# Shaping a minibinder against a BsuPI domain protein

The target is an intracellular proteinase inhibitor BsuPI domain-containing protein from Bacillaceae, and the sequence used here may be a single domain of it. The binding site consists mostly of β-strands, with adjoining loops.

Target sequence: MKKLSLYTLSSFFLLAGCSSGTDLNDVQFVHSQFVSEPMPTFAMILENENNQEIDVAYELLFLDDGVNEYFEHESASIHAEIPNTIPGDQEFTFSVNLEEVPPDDILENLYDFDLNLQEFDGDEIVNERTIEVRAE

Starting minibinder, 91 residues: LKFPLDSEAIEKAEKKAEELIAEGFRIRVSLQMGDNVFIYAEKGDDKKLIFASKEENVFKFYNWDELTEEDIEELKEYEGFEVFRQIVENI

Structure prediction before any mutation:
């Protein structure tokens, strides 16, 4: 087509990028880090690649059952029940605070987990997606 | 960007973050530690820190590279600042 019409190109981009509004598949895992002092904290950084804000909460499930048990005993929550509103095209941080620094056998198993993301519309969960995070 | 904290100080931090985004900044770290919120944002070499405390009803806005020793000592008294600084230093 000698003239790829602006409307035809826009239709392709809308169908590929914007047809769903927000999409949890456009939320990507970036980085995780454990900080021991002064407060033990497991931090996870994600990026919202949508061009619109998204209301997101999470649930964290480690592959190692010992880690899951430790976190249930030592933290206020391994999930956020109240969503954060995350701007489009920005990074954001989820964190879990612990009462005590975990022993080494817990620490070495922190980096293999599933992150279940929950998209909210008002007070209701309208979408879910699990990101499998695996250390290599 | 909204945190699950009901506070005028936190609301100021959220609004400042939105203003920075509109100016072309990218948020890199957004840490909530109890009632404290710390936000680090960049635009090229321009680096910003947003801090708010619900409990103390405090809102502060800094240029990251212009933090004085006095600023740092004050910030260290708030739960989460030293964790936040380590995260920023490791991204």
């Amino acid at each position: 087509m000698k003239k790829l019409s602006l409307y035809t190109l826009s239709s392709f981009f809308l169908l590929a990028g914007c047809s769903s509004g927000t999409d949890l598949n456009d939320v990507q895992f970036v980085h995780s880090q454990f900080v021991s002092e002064p407060m033990p904290t497991f931090a996870m950084i994600l990026e919202n690649e949508n061009n619109q804000e998204i209301d997101v909460a999470y649930e964290l499930l480690f592959l190692d059952d010992g880690v899951n048990e430790y976190f249930e005993h030592e933290s206020a929550s391994i999930h956020a029940e109240i969503p954060n509103t995350i701007p489009g095209d920005q990074e954001f941080t989820f964190s879990v605070n612990l009462e005590e620094v975990p022993p080494d056998d817990i620490l070495e198993n922190l980096y293999d987990f599933d992150l279940n993301l929950q998209e909210f519309d008002g007070d209701e969960i309208v979408n879910e997606r699990t990101i499998e995070v695996r250390a290599e | 960007l909204k945190f699950p904290l009901d506070s005028e100080a936190i609301e100021k931090a959220e609004k400042k973050a939105e203003e920075l985004i509109a100016e072309g900044f990218r948020i890199r770290v957004s840490l909530q530690m109890g009632d404290n919120v710390f936000i680090y944002a960049e635009k090229g070499d321009d680096k910003k820190l947003i801090f708010a405390s619900k409990e103390e009803n405090v809102f502060k806005f800094y240029n990251w590279d212009e933090l004085t020793e006095e600023d740092i000592e004050e910030l260290k008294e708030y739960e989460g600042f030293e964790v936040f600084r380590q995260i920023v230093e490791n991204i």

All structures and binding effects here are model predictions, so experiments might show something different.

The binder's first strand makes hydrogen bonds along target Q90, E91 and T93. Its N-terminal loop lies against target I82, T85 and P87, while its third helix covers target V35, T41 and A43. Each mutant is made from, and compared with, the working design, meaning the best sequence so far.

## The first strand and the N-terminal loop

The first substitution is R28→M, in the binder's first strand, where arginine rests against target E91 and forms a salt bridge with it. Predicted binding is far weaker. The model finds no reliable placement for the binder, probably because methionine offers length but no positive charge to pair with the glutamate.

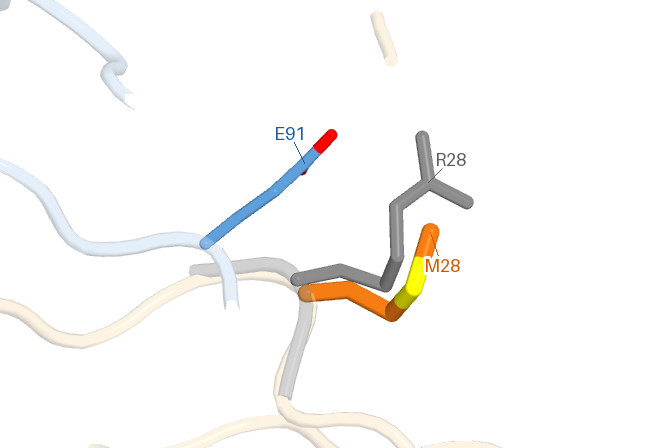
R28→M beside target E91, with the old side chain in gray, the new one in orange and target residues in blue. Here and below, any dashes link polar atoms that lie close in one sampled model; only those that persist from model to model count as bonds in the text.

Further along the strand, L31→A shortens a leucine that only grazes target S95. This mutant ranks much lower, and its bound arrangement is uncertain. So slight a contact does not explain the loss, though the leucine may support the binder's own fold.

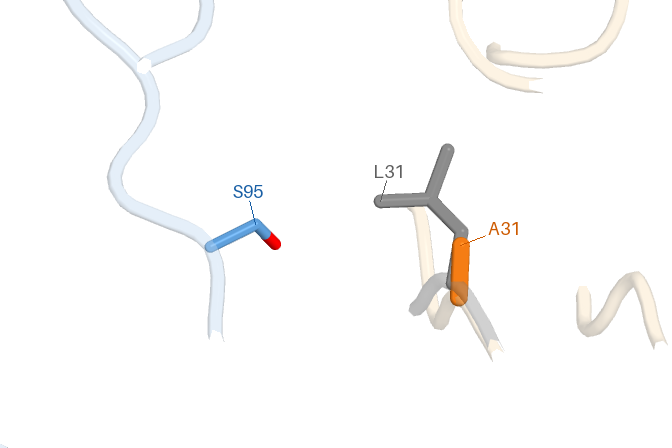
L31→A, shown with target S95.

In the N-terminal loop, K2→R replaces a lysine that lies against target T85 and shares a backbone hydrogen bond with it. The substitution is predicted to be harmless, but brings no clear gain and is not kept. Arginine preserves both contacts, as might be expected when the hydrogen bond uses only main-chain atoms.

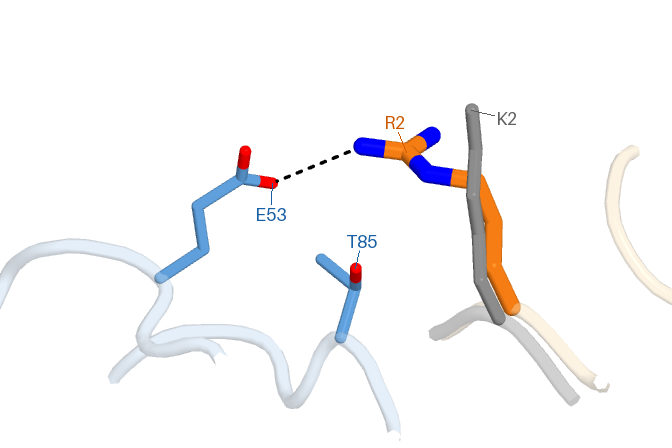
K2→R, with target E53 and T85.

R28→A cuts the salt-bridge partner of target E91 down to a methyl group. The predicted effect is strongly negative, and no dependable complex emerges. Alanine presumably gives up both the attraction between charges and the packing surface.

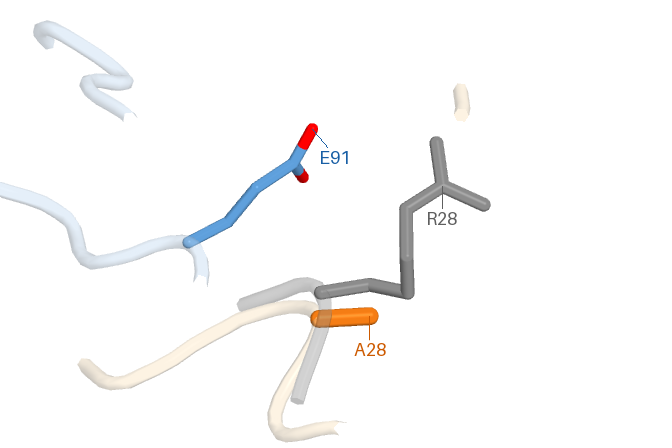
R28→A next to target E91.

With R28→F, an aromatic ring replaces the same arginine against target E91. The mutant is far inferior by the score. Phenylalanine only brushes E91, which suggests that nonpolar bulk is a poor match for a carboxylate.

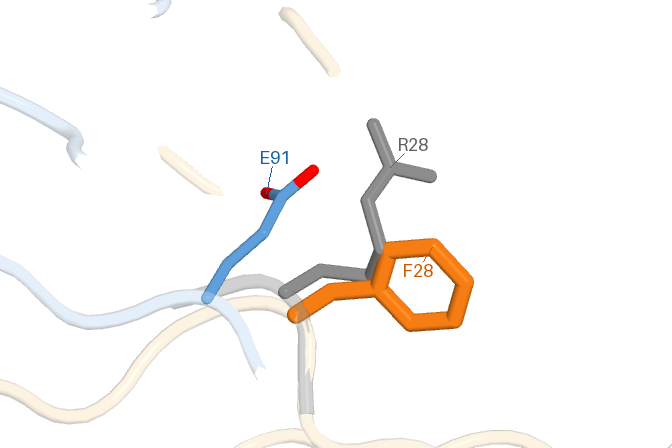
R28→F, shown with target E91.

Also in the first strand, M33→Q changes a methionine that sits against target M39 and N97. Predicted binding is stronger, and this mutant becomes the working design. Glutamine trades that packing for a hydrogen bond to target N97. An amide can both donate and accept hydrogen bonds, which likely makes it the better neighbor for an asparagine.

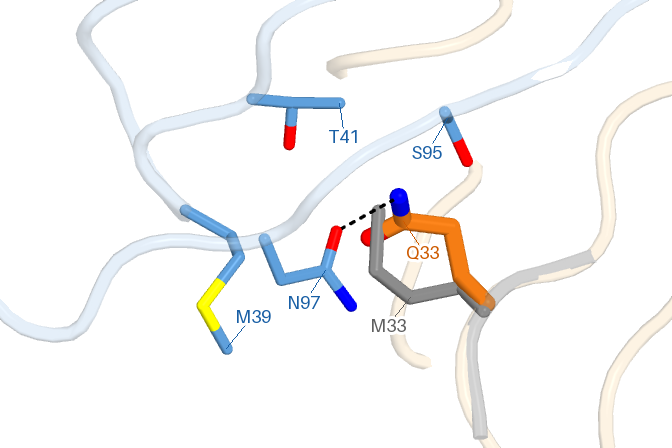
Binder M33→Q among target M39, T41, S95 and N97.

On this new background, R28→Y exchanges the arginine paired with target E91 for a ring bearing a hydroxyl. It ranks far lower. Tyrosine makes only glancing contact with target I45 and E91, so a neutral hydrogen-bond donor on a rigid ring apparently cannot replace the ion pair.

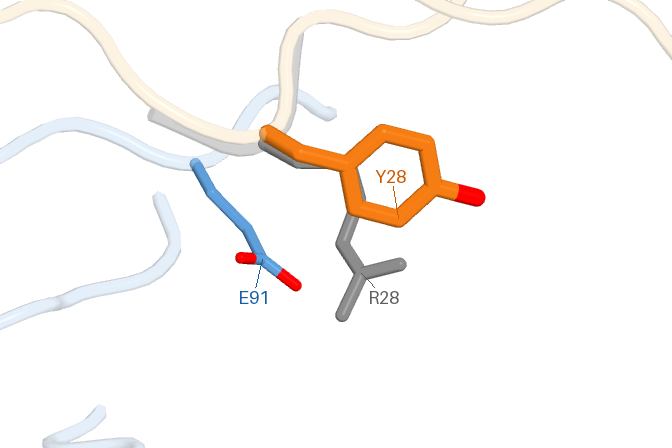
R28→Y beside target E91.

## The third helix and the C-terminus

Q86→Y alters a glutamine in the third helix that leans on target V35 and makes hydrogen bonds involving target Q33 and the backbone of target E37. The substitution is predicted to be harmful. Tyrosine keeps the V35 contact, but both hydrogen bonds disappear, and binder N90 no longer rests on target Q33. The larger ring may shift how the helix sits.

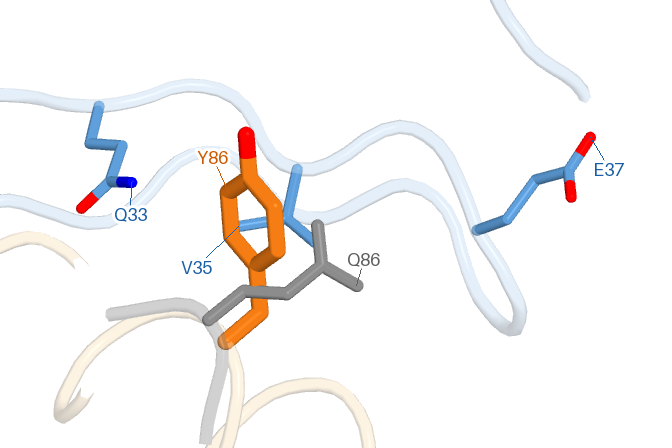
Q86→Y, with target Q33, V35 and E37.

At the binder's C-terminus, I91→Q replaces an isoleucine in light contact with target H31 and I45. Predicted binding is much weaker. Glutamine skims those residues and target E91, while binder N90 gains a hydrogen bond to target Q33. These contacts do not account for the decline.

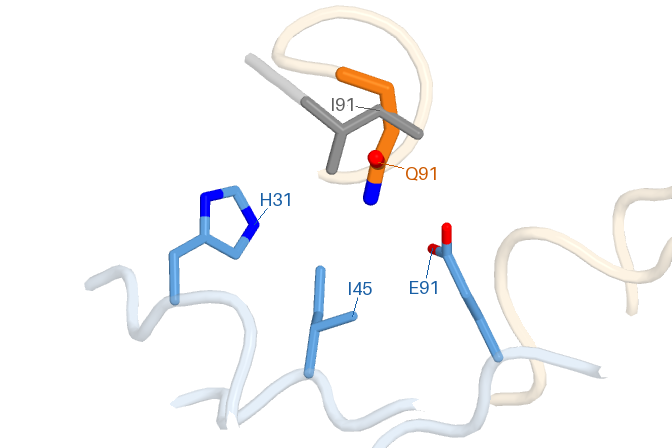
Binder I91→Q near target H31, I45 and E91.

## The strand position facing target E91

R28→Q puts a flexible, neutral amide in place of the arginine that bridges to target E91. The predicted effect is large and negative. Glutamine scarcely reaches target I45 and E91, suggesting that polarity without charge is insufficient here.

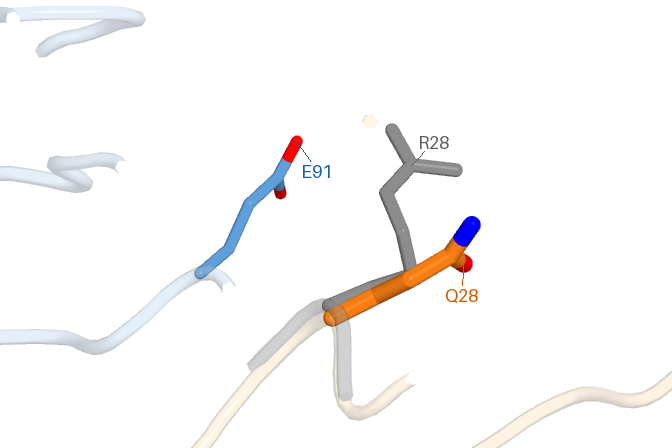
R28→Q next to target E91.

R28→G removes the side chain that meets target E91 altogether. The mutant ranks far lower, and the model cannot place it with confidence. Besides losing the salt bridge, glycine may loosen the strand through its flexible backbone.

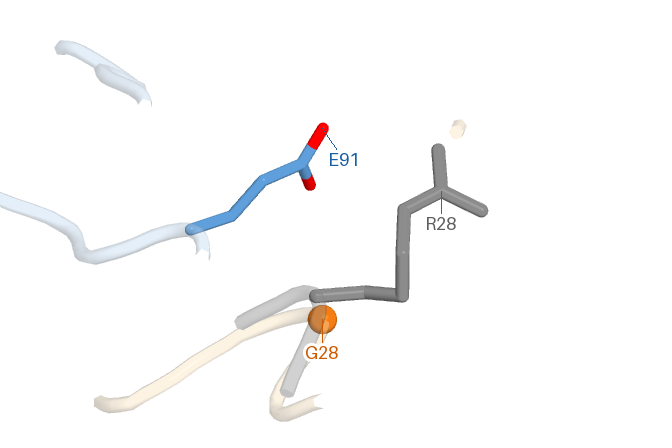
R28→G, shown with target E91.

In R28→S, a small hydroxyl side chain takes over from the arginine paired with target E91. Predicted binding is far weaker, with only marginal contact to target I45 and E91. The replacements tried here vary widely in size and polarity, so their shared lack of positive charge is the simplest explanation.

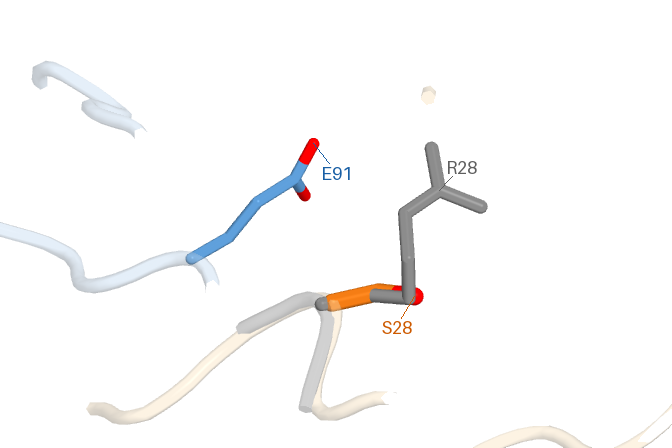
R28→S beside target E91.

## The face and edge of the target's sheet

Back in the third helix, I87→S changes an isoleucine seated on target A43. This is predicted to be very harmful, and the complex has no well-defined arrangement. Target A43 lies in a nonpolar patch with V35 and I45, which a small polar serine probably covers poorly.

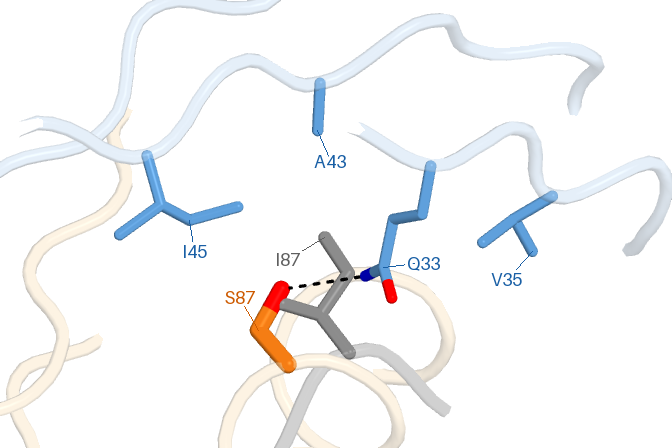
I87→S, with target Q33, V35, A43 and I45.

R26→A trims a first-strand arginine that, in the working design, forms salt bridges with target E47 and E91 and a hydrogen bond to the backbone of target D89. By the score, the mutant is greatly inferior. Alanine loses those interactions and merely grazes target Q90. This acidic region appears to favor a second long, positively charged side chain.

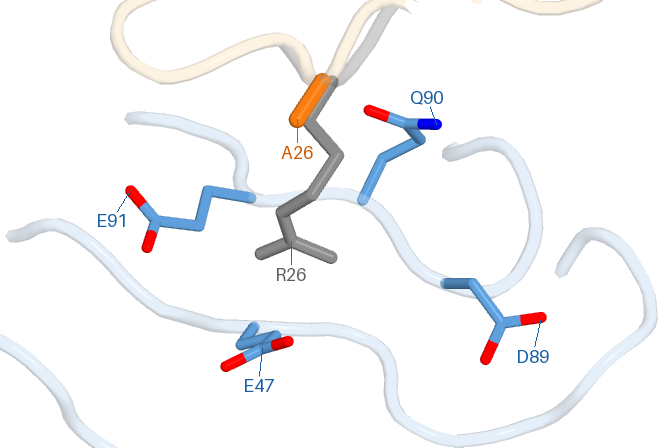
R26→A among target E47, D89, Q90 and E91.

S30→R enlarges a first-strand serine joined to target T93 by hydrogen bonds that involve the backbone of each. The mutant ranks much lower, and no trustworthy binding mode is found. Arginine may be too bulky where the two strands approach closely, and it lacks serine's short-reaching hydroxyl.

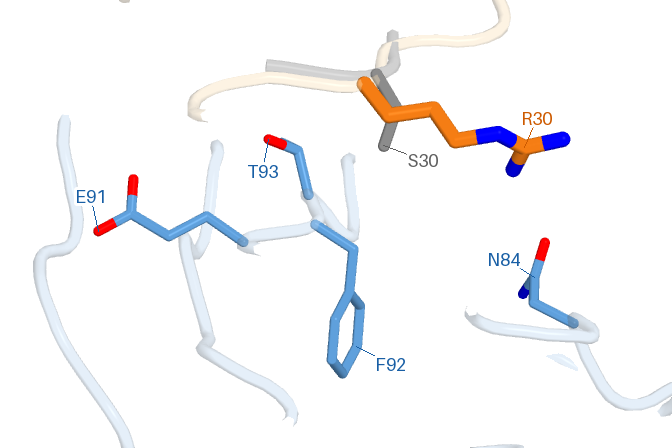
S30→R, with target N84, E91, F92 and T93.

## The N-terminus

L1→K introduces a charged side chain where the binder's first residue rests on target P87. The predicted effect is strongly negative. Lysine finds no consistent contact with the target, and binder K2 loses both its packing and its backbone hydrogen bond with target T85. A nonpolar contact on the proline ring seems to hold this end of the loop in place.

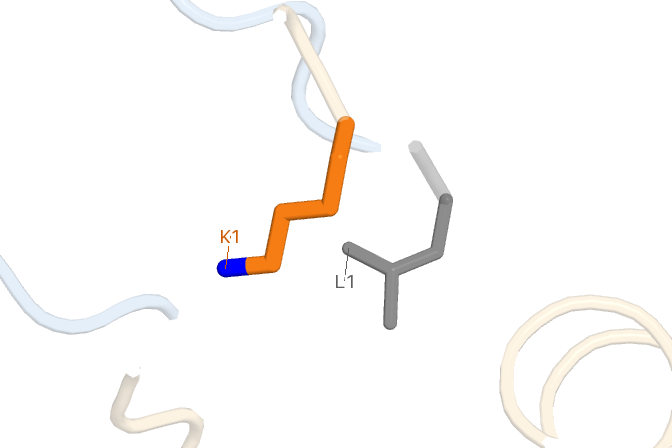
L1→K, with the old binder superimposed on the new pose.

L1→M swaps that leucine on target P87 for an unbranched, sulfur-containing side chain. The substitution is predicted to be helpful and joins M33→Q in the working design. Methionine lies against P87 just as leucine does. The contacts therefore do not explain the gain, although a more flexible nonpolar chain may fit the ring better.

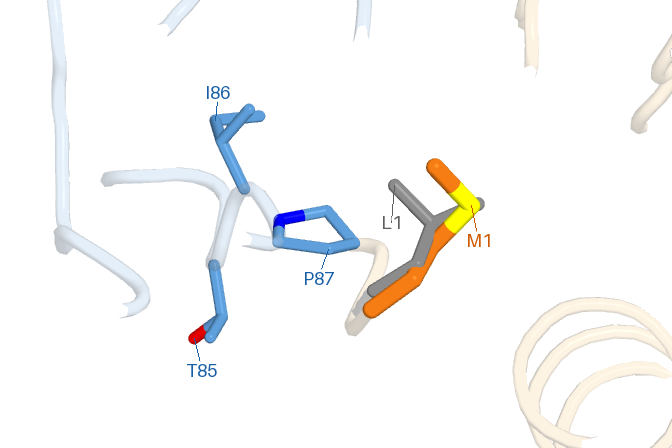
L1→M beside target T85, I86 and P87.

## The helix position facing target A43

I87→H places an imidazole ring where the binder's isoleucine meets target A43. Predicted binding is far weaker, and the binder's position becomes uncertain. Histidine is much larger than serine, yet both fare poorly, which points to a need for nonpolar character and a suitable shape.

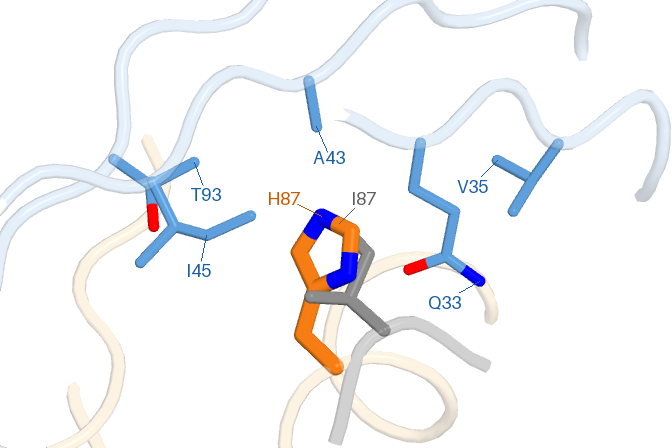
I87→H, with target Q33, V35, A43, I45 and T93.

## The whole interface

The best design overall carries L1→M/M33→Q. It ranks higher than the starting design, and its interface is predicted with confidence.

Final sequence: MKFPLDSEAIEKAEKKAEELIAEGFRIRVSLQQGDNVFIYAEKGDDKKLIFASKEENVFKFYNWDELTEEDIEELKEYEGFEVFRQIVENI

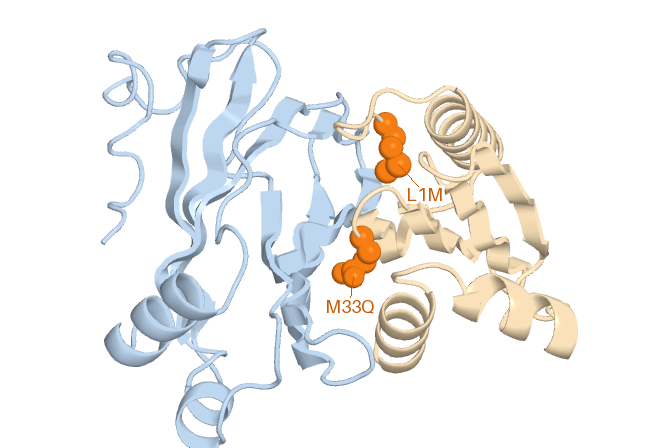
The final complex, with the target in pale blue, the binder in pale orange and the side chains changed by L1→M/M33→Q as orange spheres.

Along the binder's first strand, the predictions favor arginine at positions 26 and 28, which pair with target E47 and E91, respectively, in the final model. They also favor a small hydrogen-bonding serine at position 30, opposite target T93, and glutamine over methionine at position 33, beside target N97.

Elsewhere, the predictions favor nonpolar side chains at binder position 1, where methionine covers target P87, and at position 87, where isoleucine covers target A43. In the same helix, glutamine at position 86 retains hydrogen bonds that are lost with tyrosine. Binder position 2 accepts either lysine or arginine.

The changes to avoid in the binder, according to these models, are neutral replacements for R26 or R28, arginine at position 30, and polar or charged side chains at positions 1 and 87. Binder L31 and I91 are also best retained: both make little contact with the target, yet the one substitution tried at each greatly weakens predicted binding.